A nanobody for a YokE-like PH domain protein

How do you grip a surface where hydrophobic side chains sit among acidic and polar ones? Covering the greasy parts releases water, but any polar group buried along the way needs a new partner. That is the problem posed by our target, a YokE-like PH domain-containing protein from unclassified Actinomycetes. Every structure and binding effect here is a computational prediction, with no experimental measurement behind it.

The target sequence, which may be one domain of the protein, is: MNPLFFIFPTVEQGDTMVRGDSRIPFNHARLRLYTDETFLWGCTAQVETNLDGVLFFTDQRIIVAYYQKPSGVARFFWAKDEPINIRTFAFQFDDTTMRCQIDDLDVQISAEAFAGLLDWIQWNNIELQTQDAGESDAL

The starting nanobody, 115 residues long, is: EVQLVESGGGLVQTGDSLRLSCAASGSVSGIDLMAWFRQAPGKQRELVARVDNDLSTLYADFAKVRFTISRDTAKQTVYLQMSSLRPEDTAVYYCAVKWQGISYWGQGTQVTVSS

Computed backbone of the complex, before any changes:
Amino acid sequence: MNPLFFIFPTVEQGDTMVRGDSRIPFNHARLRLYTDETFLWGCTAQVETNLDGVLFFTDQRIIVAYYQKPSGVARFFWAKDEPINIRTFAFQFDDTTMRCQIDDLDVQISAEAFAGLLDWIQWNNIELQTQDAGESDAL
Amino acid sequence: EVQLVESGGGLVQTGDSLRLSCAASGSVSGIDLMAWFRQAPGKQRELVARVDNDLSTLYADFAKVRFTISRDTAKQTVYLQMSSLRPEDTAVYYCAVKWQGISYWGQGTQVTVSS
Repeated sequence: MNPLFFIFPTVEQGDTMVRGDSRIPFNHARLRLYTDETFLWGCTAQVETNLDGVLFFTDQRIIVAYYQKPSGVARFFWAKDEPINIRTFAFQFDDTTMRCQIDDLDVQISAEAFAGLLDWIQWNNIELQTQDAGESDAL
Repeated sequence: EVQLVESGGGLVQTGDSLRLSCAASGSVSGIDLMAWFRQAPGKQRELVARVDNDLSTLYADFAKVRFTISRDTAKQTVYLQMSSLRPEDTAVYYCAVKWQGISYWGQGTQVTVSS
């Protein structure tokens, strides 16, 4: 099985690498970038347990886009205007992925992407809230 | 490779001011972001303030009134002017830069504010 979860450092690489049902959310996120918004990196994700999606990390916000029939949906989490609550869940971890919650949105991303999320949070003055279901996997 | 050298920390009294400075060295150009973070005992490291290459700034709420970040691009040096210091500001203060997508951290400088 090829990796379902990967990082793309540029929009051009994402446009090349993102396939299948993740194409729709990728295109929706891409179309939401402002002219004065700088893409930093992105990743593929599972959203709300089983929906194909992507995350874009920018100098202004996180864009979470996911496939919901018949089209993509996008959620926006702004760094400049409001804090974002990030929570992790201990169950359903494996060696290569992390399940977390961005406010009320459930996402699953690679462990590498999760480290990038935590780094992005540190630089954008967002309080990290970690909630484990009976155990902790501190970062 | 980026090396960061902090200075300016120390022991001060409530109400005092301090100026922290941090110089980035190495074969670097075009540092994207420079910042100060702090970590108090038993707490997570938190952003105090950051400044990007166009001099736009972002401050934590606790810092907005009392602290000023500034940047000397020619010297690749970032400063934090701290005023009206309180015991709650006691922490290790870390200089950080983001260069070519990678975060680099200084060793930290202790700031202790006594009552």

Numbering runs sequentially along each chain, without an antibody scheme. In each round a script makes replacements in the best design so far, which we call the reference. We begin with a nanobody that has no reliably modelled position on the target.

Round one makes Ser103Trp in the binder's CDR3, and it underperforms in silico. Tryptophan offers far more hydrophobic surface than serine, but neither version settles into a dependable complex, so we have no contacts to explain the loss.

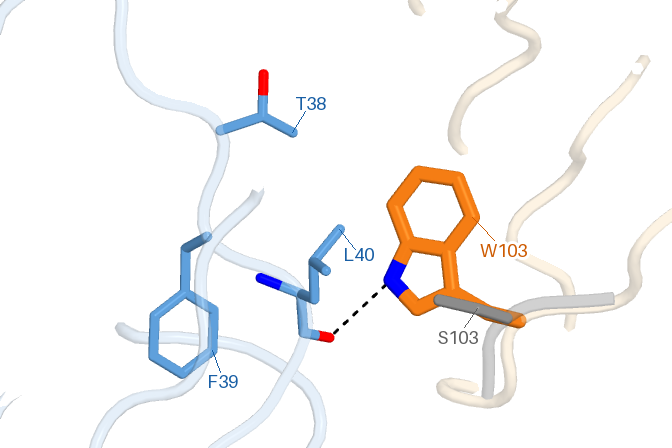
Ser103Trp near target Thr38, Phe39 and Leu40, with the old binder laid onto the new pose; in close-ups the old side chain is gray, the new one orange and target residues blue. These views use one predicted model apiece and draw its polar contacts as dashes; the text goes by what most predictions agree on, which may be fewer bonds.

Round two, Val97Glu in CDR3, leaves predicted binding about where it was. A small hydrophobic side chain becomes an acid, yet the placement stays uncertain, and we keep the starting design.

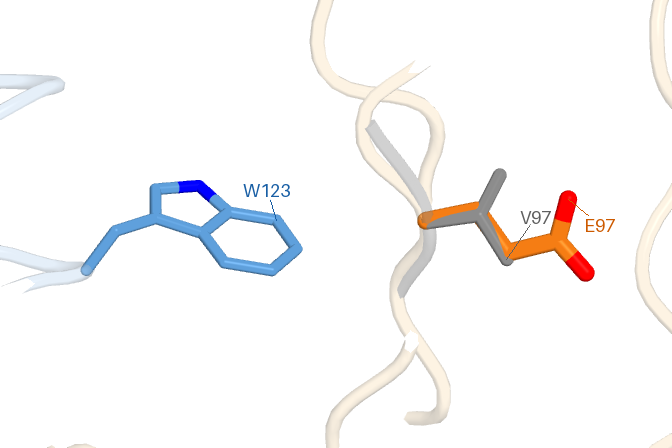
Val97Glu and target Trp123, with the old binder laid onto the new pose.

In round three, Ala35Leu in CDR1 is predicted to weaken binding. Leucine needs more room than alanine, but with no trustworthy pose for either, crowding is only a guess.

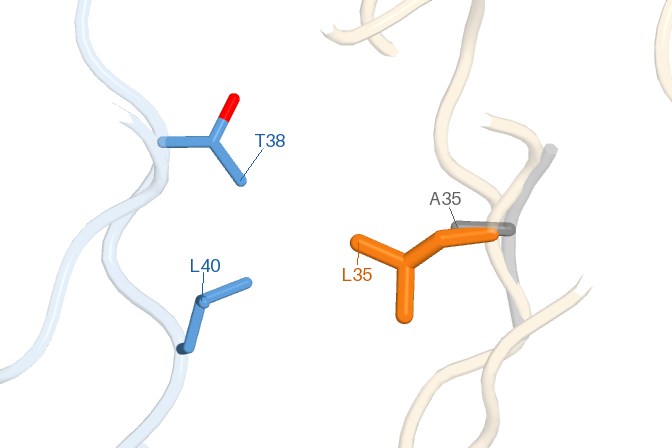
Ala35Leu near target Thr38 and Leu40, with the old binder laid onto the new pose.

Round four pairs Lys98Met with Gln100Arg, both in CDR3, and the result is a large predicted gain. We now have a well-defined complex. The binder's Met98 rests against the target's Leu40, on a strand, and Trp123, in a helix, while its Arg100 only grazes the target's Pro9, Thr10, Gln13 and Leu40. Methionine keeps lysine's flexibility without the charge, which plausibly suits these hydrophobic neighbours, though this round cannot divide the credit. Both replacements enter the reference.

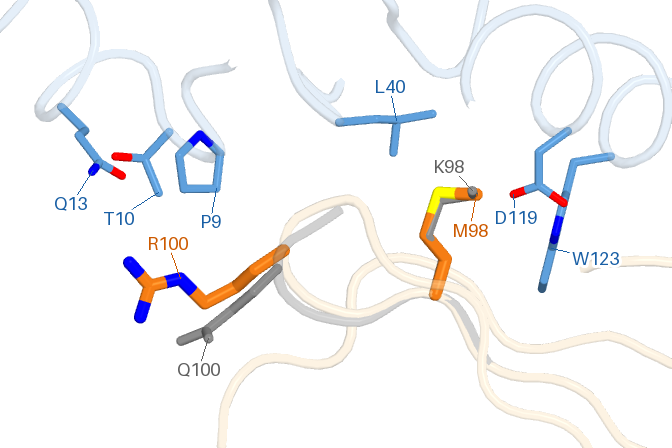
Lys98Met and Gln100Arg near target Pro9, Thr10, Gln13, Leu40, Asp119 and Trp123, with the old binder laid onto the new pose.

Gly101Asn, in round five, is expected to reduce affinity sharply. This CDR3 glycine lightly brushes the target's Leu40 and Trp41, and with asparagine the complex loses its definition. Perhaps there is no room for a side chain, or the loop needs a backbone shape that glycine adopts most easily. Glycine stays.

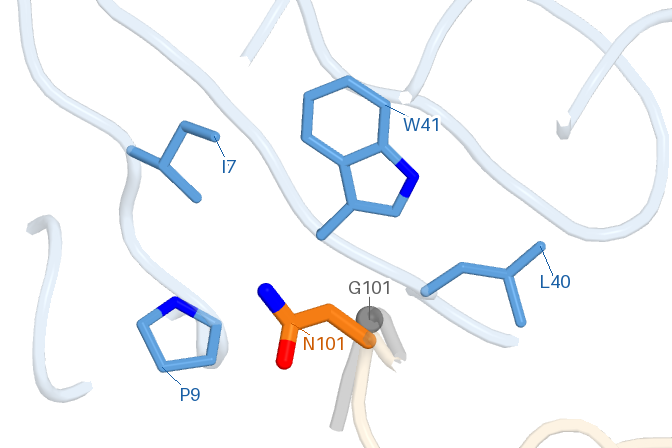
Gly101Asn near target Ile7, Pro9, Leu40 and Trp41.

Round six tries Ala35Asp, which underperforms badly in silico. In the reference, the binder's Ala35 lies against the target's Trp123; with aspartate there is no reliable pose. Burying a carboxylate against an indole would be costly. Since leucine also fared worse, albeit in the starting design, this position seems to want something both small and nonpolar.

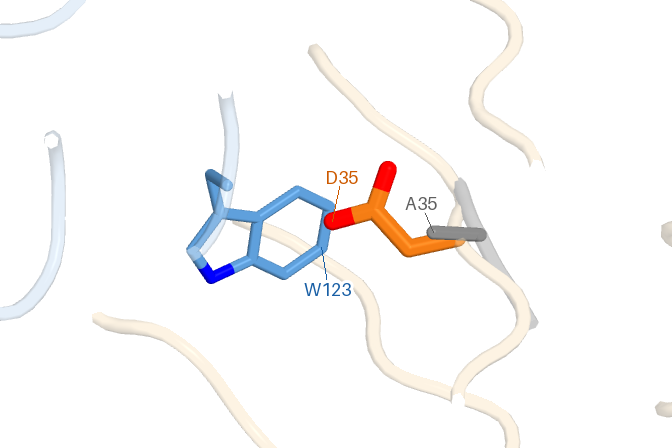
Ala35Asp and target Trp123, with the variant laid onto the earlier design's pose.

Round seven combines Leu33Ile in CDR1 with Leu58Met in CDR2, and the pair is predicted to bind more weakly. The binder's Ile33 still meets the target's Leu40 and Trp123, as leucine did. Its Met58 keeps leucine's contact with target Asn124 and also reaches Lys80. Elsewhere, the binder's Ser103 stops packing against Trp123, which may contribute to the loss. Neither replacement is kept.

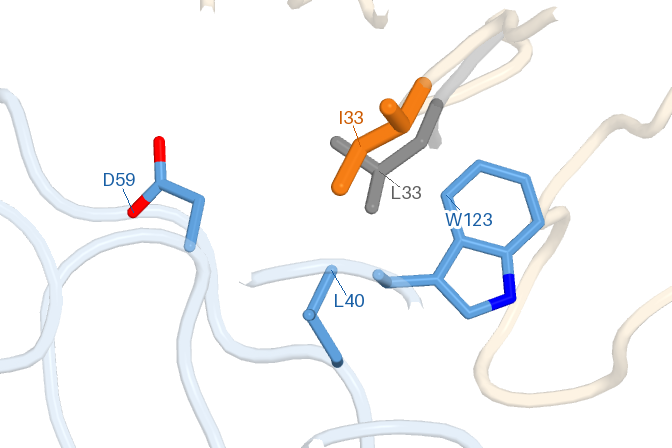
Leu33Ile near target Leu40, Asp59 and Trp123.

Round eight takes Leu33Ile alone, and we see a large predicted loss. Where leucine nestled against the target's Leu40 and Trp123, isoleucine gives no dependable complex. The two are isomers, but isoleucine branches next to the backbone, so shape is the likely issue. The milder result for the pair suggests that Leu58Met partly compensated, though we have not seen it by itself.

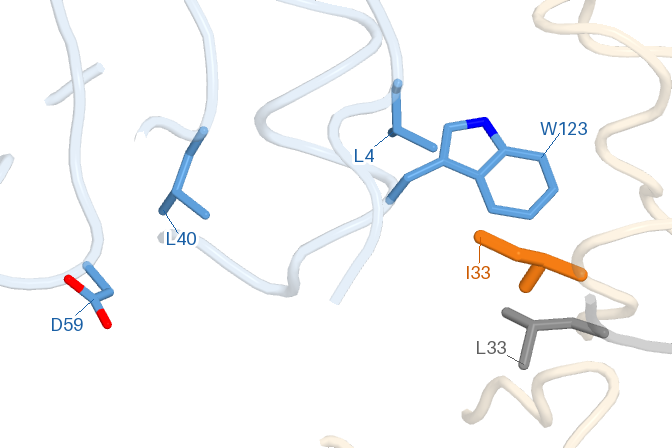
Leu33Ile near target Leu4, Leu40, Asp59 and Trp123.

In round nine, Met98Ile is predicted to weaken binding greatly. The binder's methionine contacts the target's Leu40 and Trp123, and with isoleucine the placement becomes uncertain. Hydrophobicity alone is evidently not enough: a long, unbranched chain may follow this surface where a shorter, stiffer one cannot.

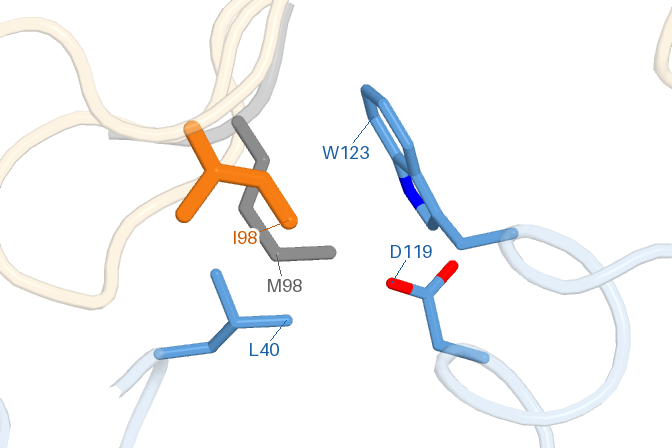
Met98Ile near target Leu40, Asp119 and Trp123.

Round ten brings Arg50Gln in CDR2, with a steep drop in expected affinity. The binder's arginine hydrogen bonds to the backbone of target Asp59 and Trp123, lies against both residues, and also hydrogen bonds to Asn124. The glutamine variant has no well-defined pose. Shorter and neutral, glutamine probably cannot tie the target's loop and helix together in the same way.

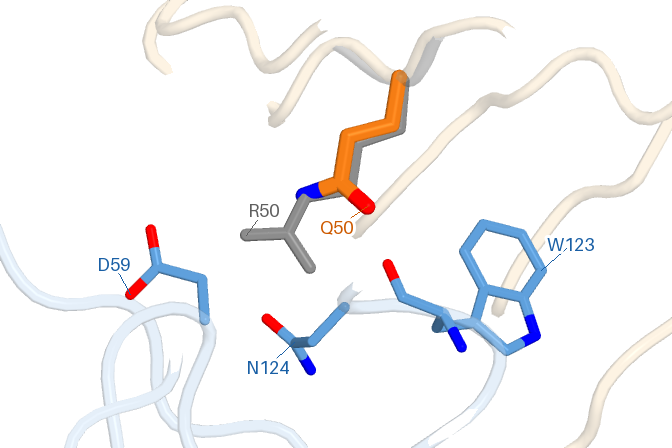
Arg50Gln near target Asp59, Trp123 and Asn124, with the variant laid onto the earlier design's pose.

Arg100Leu, in round eleven, performs about the same in silico. The binder's arginine skims the target's Pro9, Thr10, Gln13 and Leu40, and leucine skims all but Gln13. Such indifference to charge suggests a peripheral position, and hints that Met98 mattered more in round four. The reference keeps Arg100.

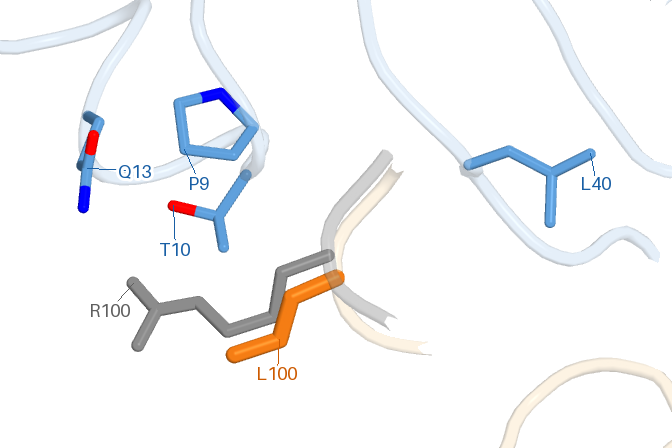
Arg100Leu near target Pro9, Thr10, Gln13 and Leu40.

Round twelve makes Asp52Asn in CDR2, which is expected to enhance affinity. The binder's aspartate sat close to the target's Asp59, negative charge facing negative charge. Asparagine has nearly the same shape but is neutral, and it hydrogen bonds to Asp59. Either the relief of repulsion or the new bond could account for the gain. Asn52 joins the reference.

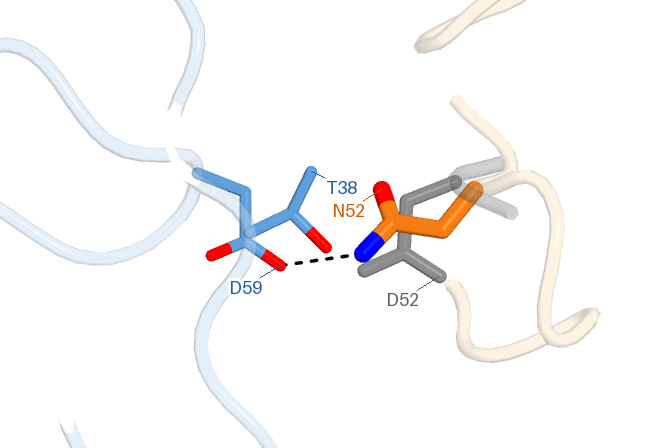
Asp52Asn near target Thr38 and Asp59.

In round thirteen, the Arg50Lys variant is predicted to bind much more weakly. Like arginine in the current reference, lysine hydrogen bonds to the target's Asp59 backbone and to Asn124, and lies against Trp123, so the contacts do not explain the loss. Arginine's broad, flat guanidinium may provide a fit that neither lysine nor glutamine can match. We keep it.

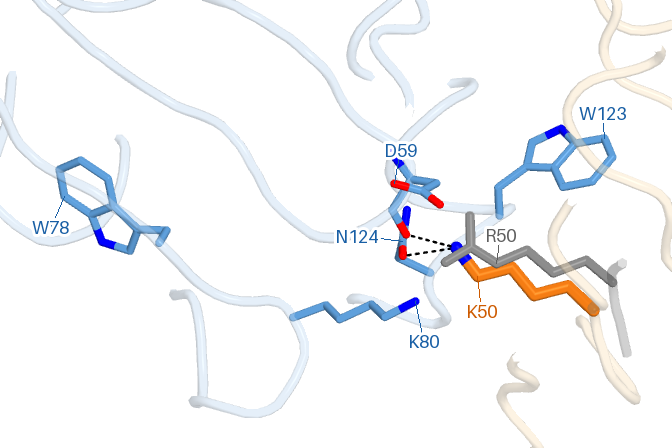
Arg50Lys near target Asp59, Trp78, Lys80, Trp123 and Asn124.

Round fourteen, Asn52Gly, makes little predicted difference. Glycine gives up the hydrogen bond to target Asp59 and has no lasting contact of its own, while the binder's Asp54 now comes near that same acid. Since glycine does about as well as asparagine, the gain in round twelve probably came mainly from removing the charge. Asn52 remains.

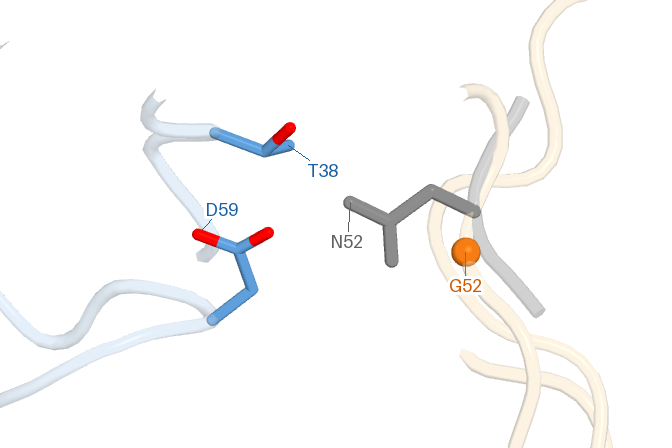
Asn52Gly near target Thr38 and Asp59.

Round fifteen introduces Ser56Arg in CDR2, and it outperforms the reference in silico. Serine had no persistent contact with the target. Arginine forms a salt bridge with the target's Asp59 and a hydrogen bond to the backbone of Asp36, so its reach and positive charge appear well suited to these acidic loops. The target's Thr38 also picks up packing from binder Asp32 and a hydrogen bond from binder Asn52. We carry Arg56 forward.

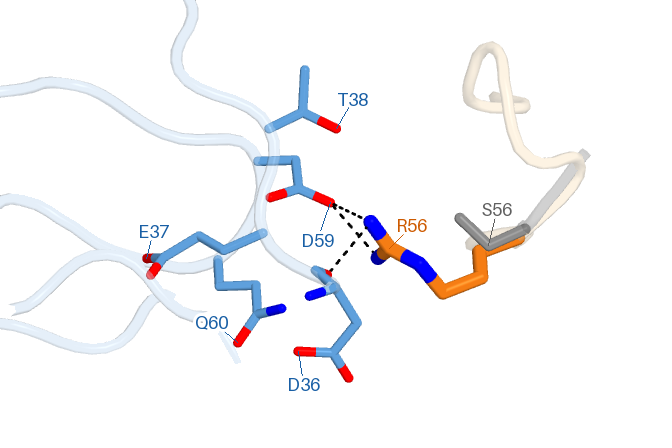
Ser56Arg near target Asp36, Glu37, Thr38, Asp59 and Gln60.

With Met98Gly, in round sixteen, the predicted loss is large. Methionine packed against the target's Leu40 and Trp123, whereas glycine scarcely reaches Trp123. The binder's Arg100 now leans on target Pro9, but its Asp32 leaves Thr38, and its Gly101 loses a backbone-to-backbone hydrogen bond with Leu40. Taken with the isoleucine result, this suggests that methionine both fills a space and holds the surrounding loop in position.

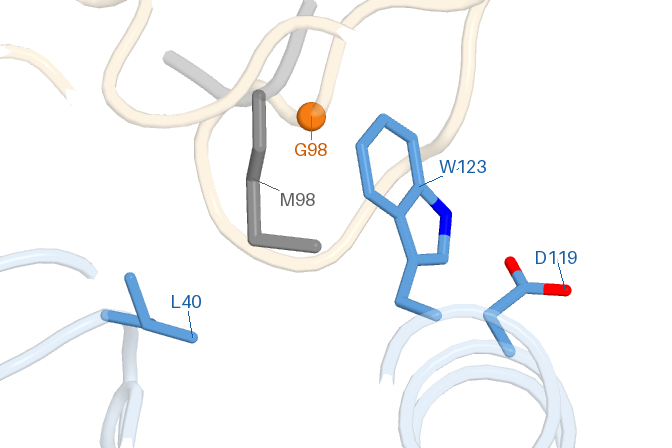
Met98Gly near target Leu40, Asp119 and Trp123.

The best design overall is therefore the reference from round fifteen, carrying Asp52Asn, Ser56Arg, Lys98Met and Gln100Arg. It has a confidently modelled interface and is predicted to bind far more tightly than the starting nanobody.

Its sequence is: EVQLVESGGGLVQTGDSLRLSCAASGSVSGIDLMAWFRQAPGKQRELVARVNNDLRTLYADFAKVRFTISRDTAKQTVYLQMSSLRPEDTAVYYCAVMWRGISYWGQGTQVTVSS

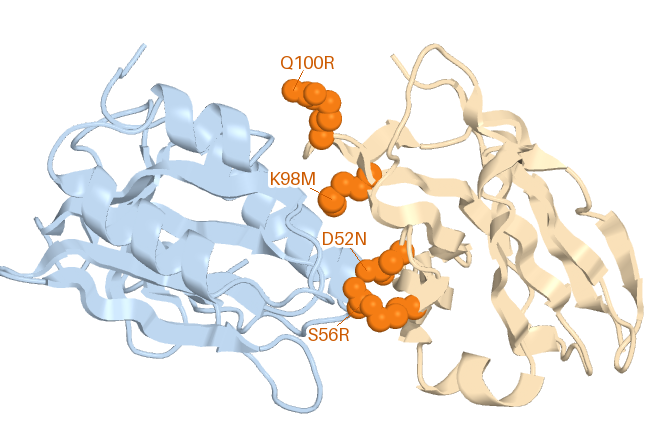
The whole final complex, with the target pale blue, the binder pale orange and the side chains that differ from the start as orange spheres.

So what does this target want? The predictions favor a close, largely hydrophobic fit around its Trp123 and Leu40. The binder's Leu33 and Met98 touch both, while Ala35, Ala96 and framework Phe37 help surround Trp123. Shape counts here: leucine is favored at binder position 33, long and flexible methionine at 98, and small alanine at 35. Glycine is favored at 101, where the binder's backbone bonds to that of Leu40. The binder's Ser103 hydrogen bonds to target Asp119 and Trp123, and its framework Leu47 engages Asn125, though the rounds say little about what those positions require.

Around the target's Asp59, the predictions favor arginine at binder position 50, linking that loop to Trp123 and Asn124, a neutral residue at 52, and arginine at 56 for the salt bridge. Binder position 100 appears more forgiving, accepting arginine or leucine. What the predictions discourage is an acid facing Asp59 or pressed against Trp123, extra bulk at 35 or 101, a missing side chain at 98, and the assumption that isoleucine can stand in for leucine or methionine, or lysine for arginine, at the heart of this interface.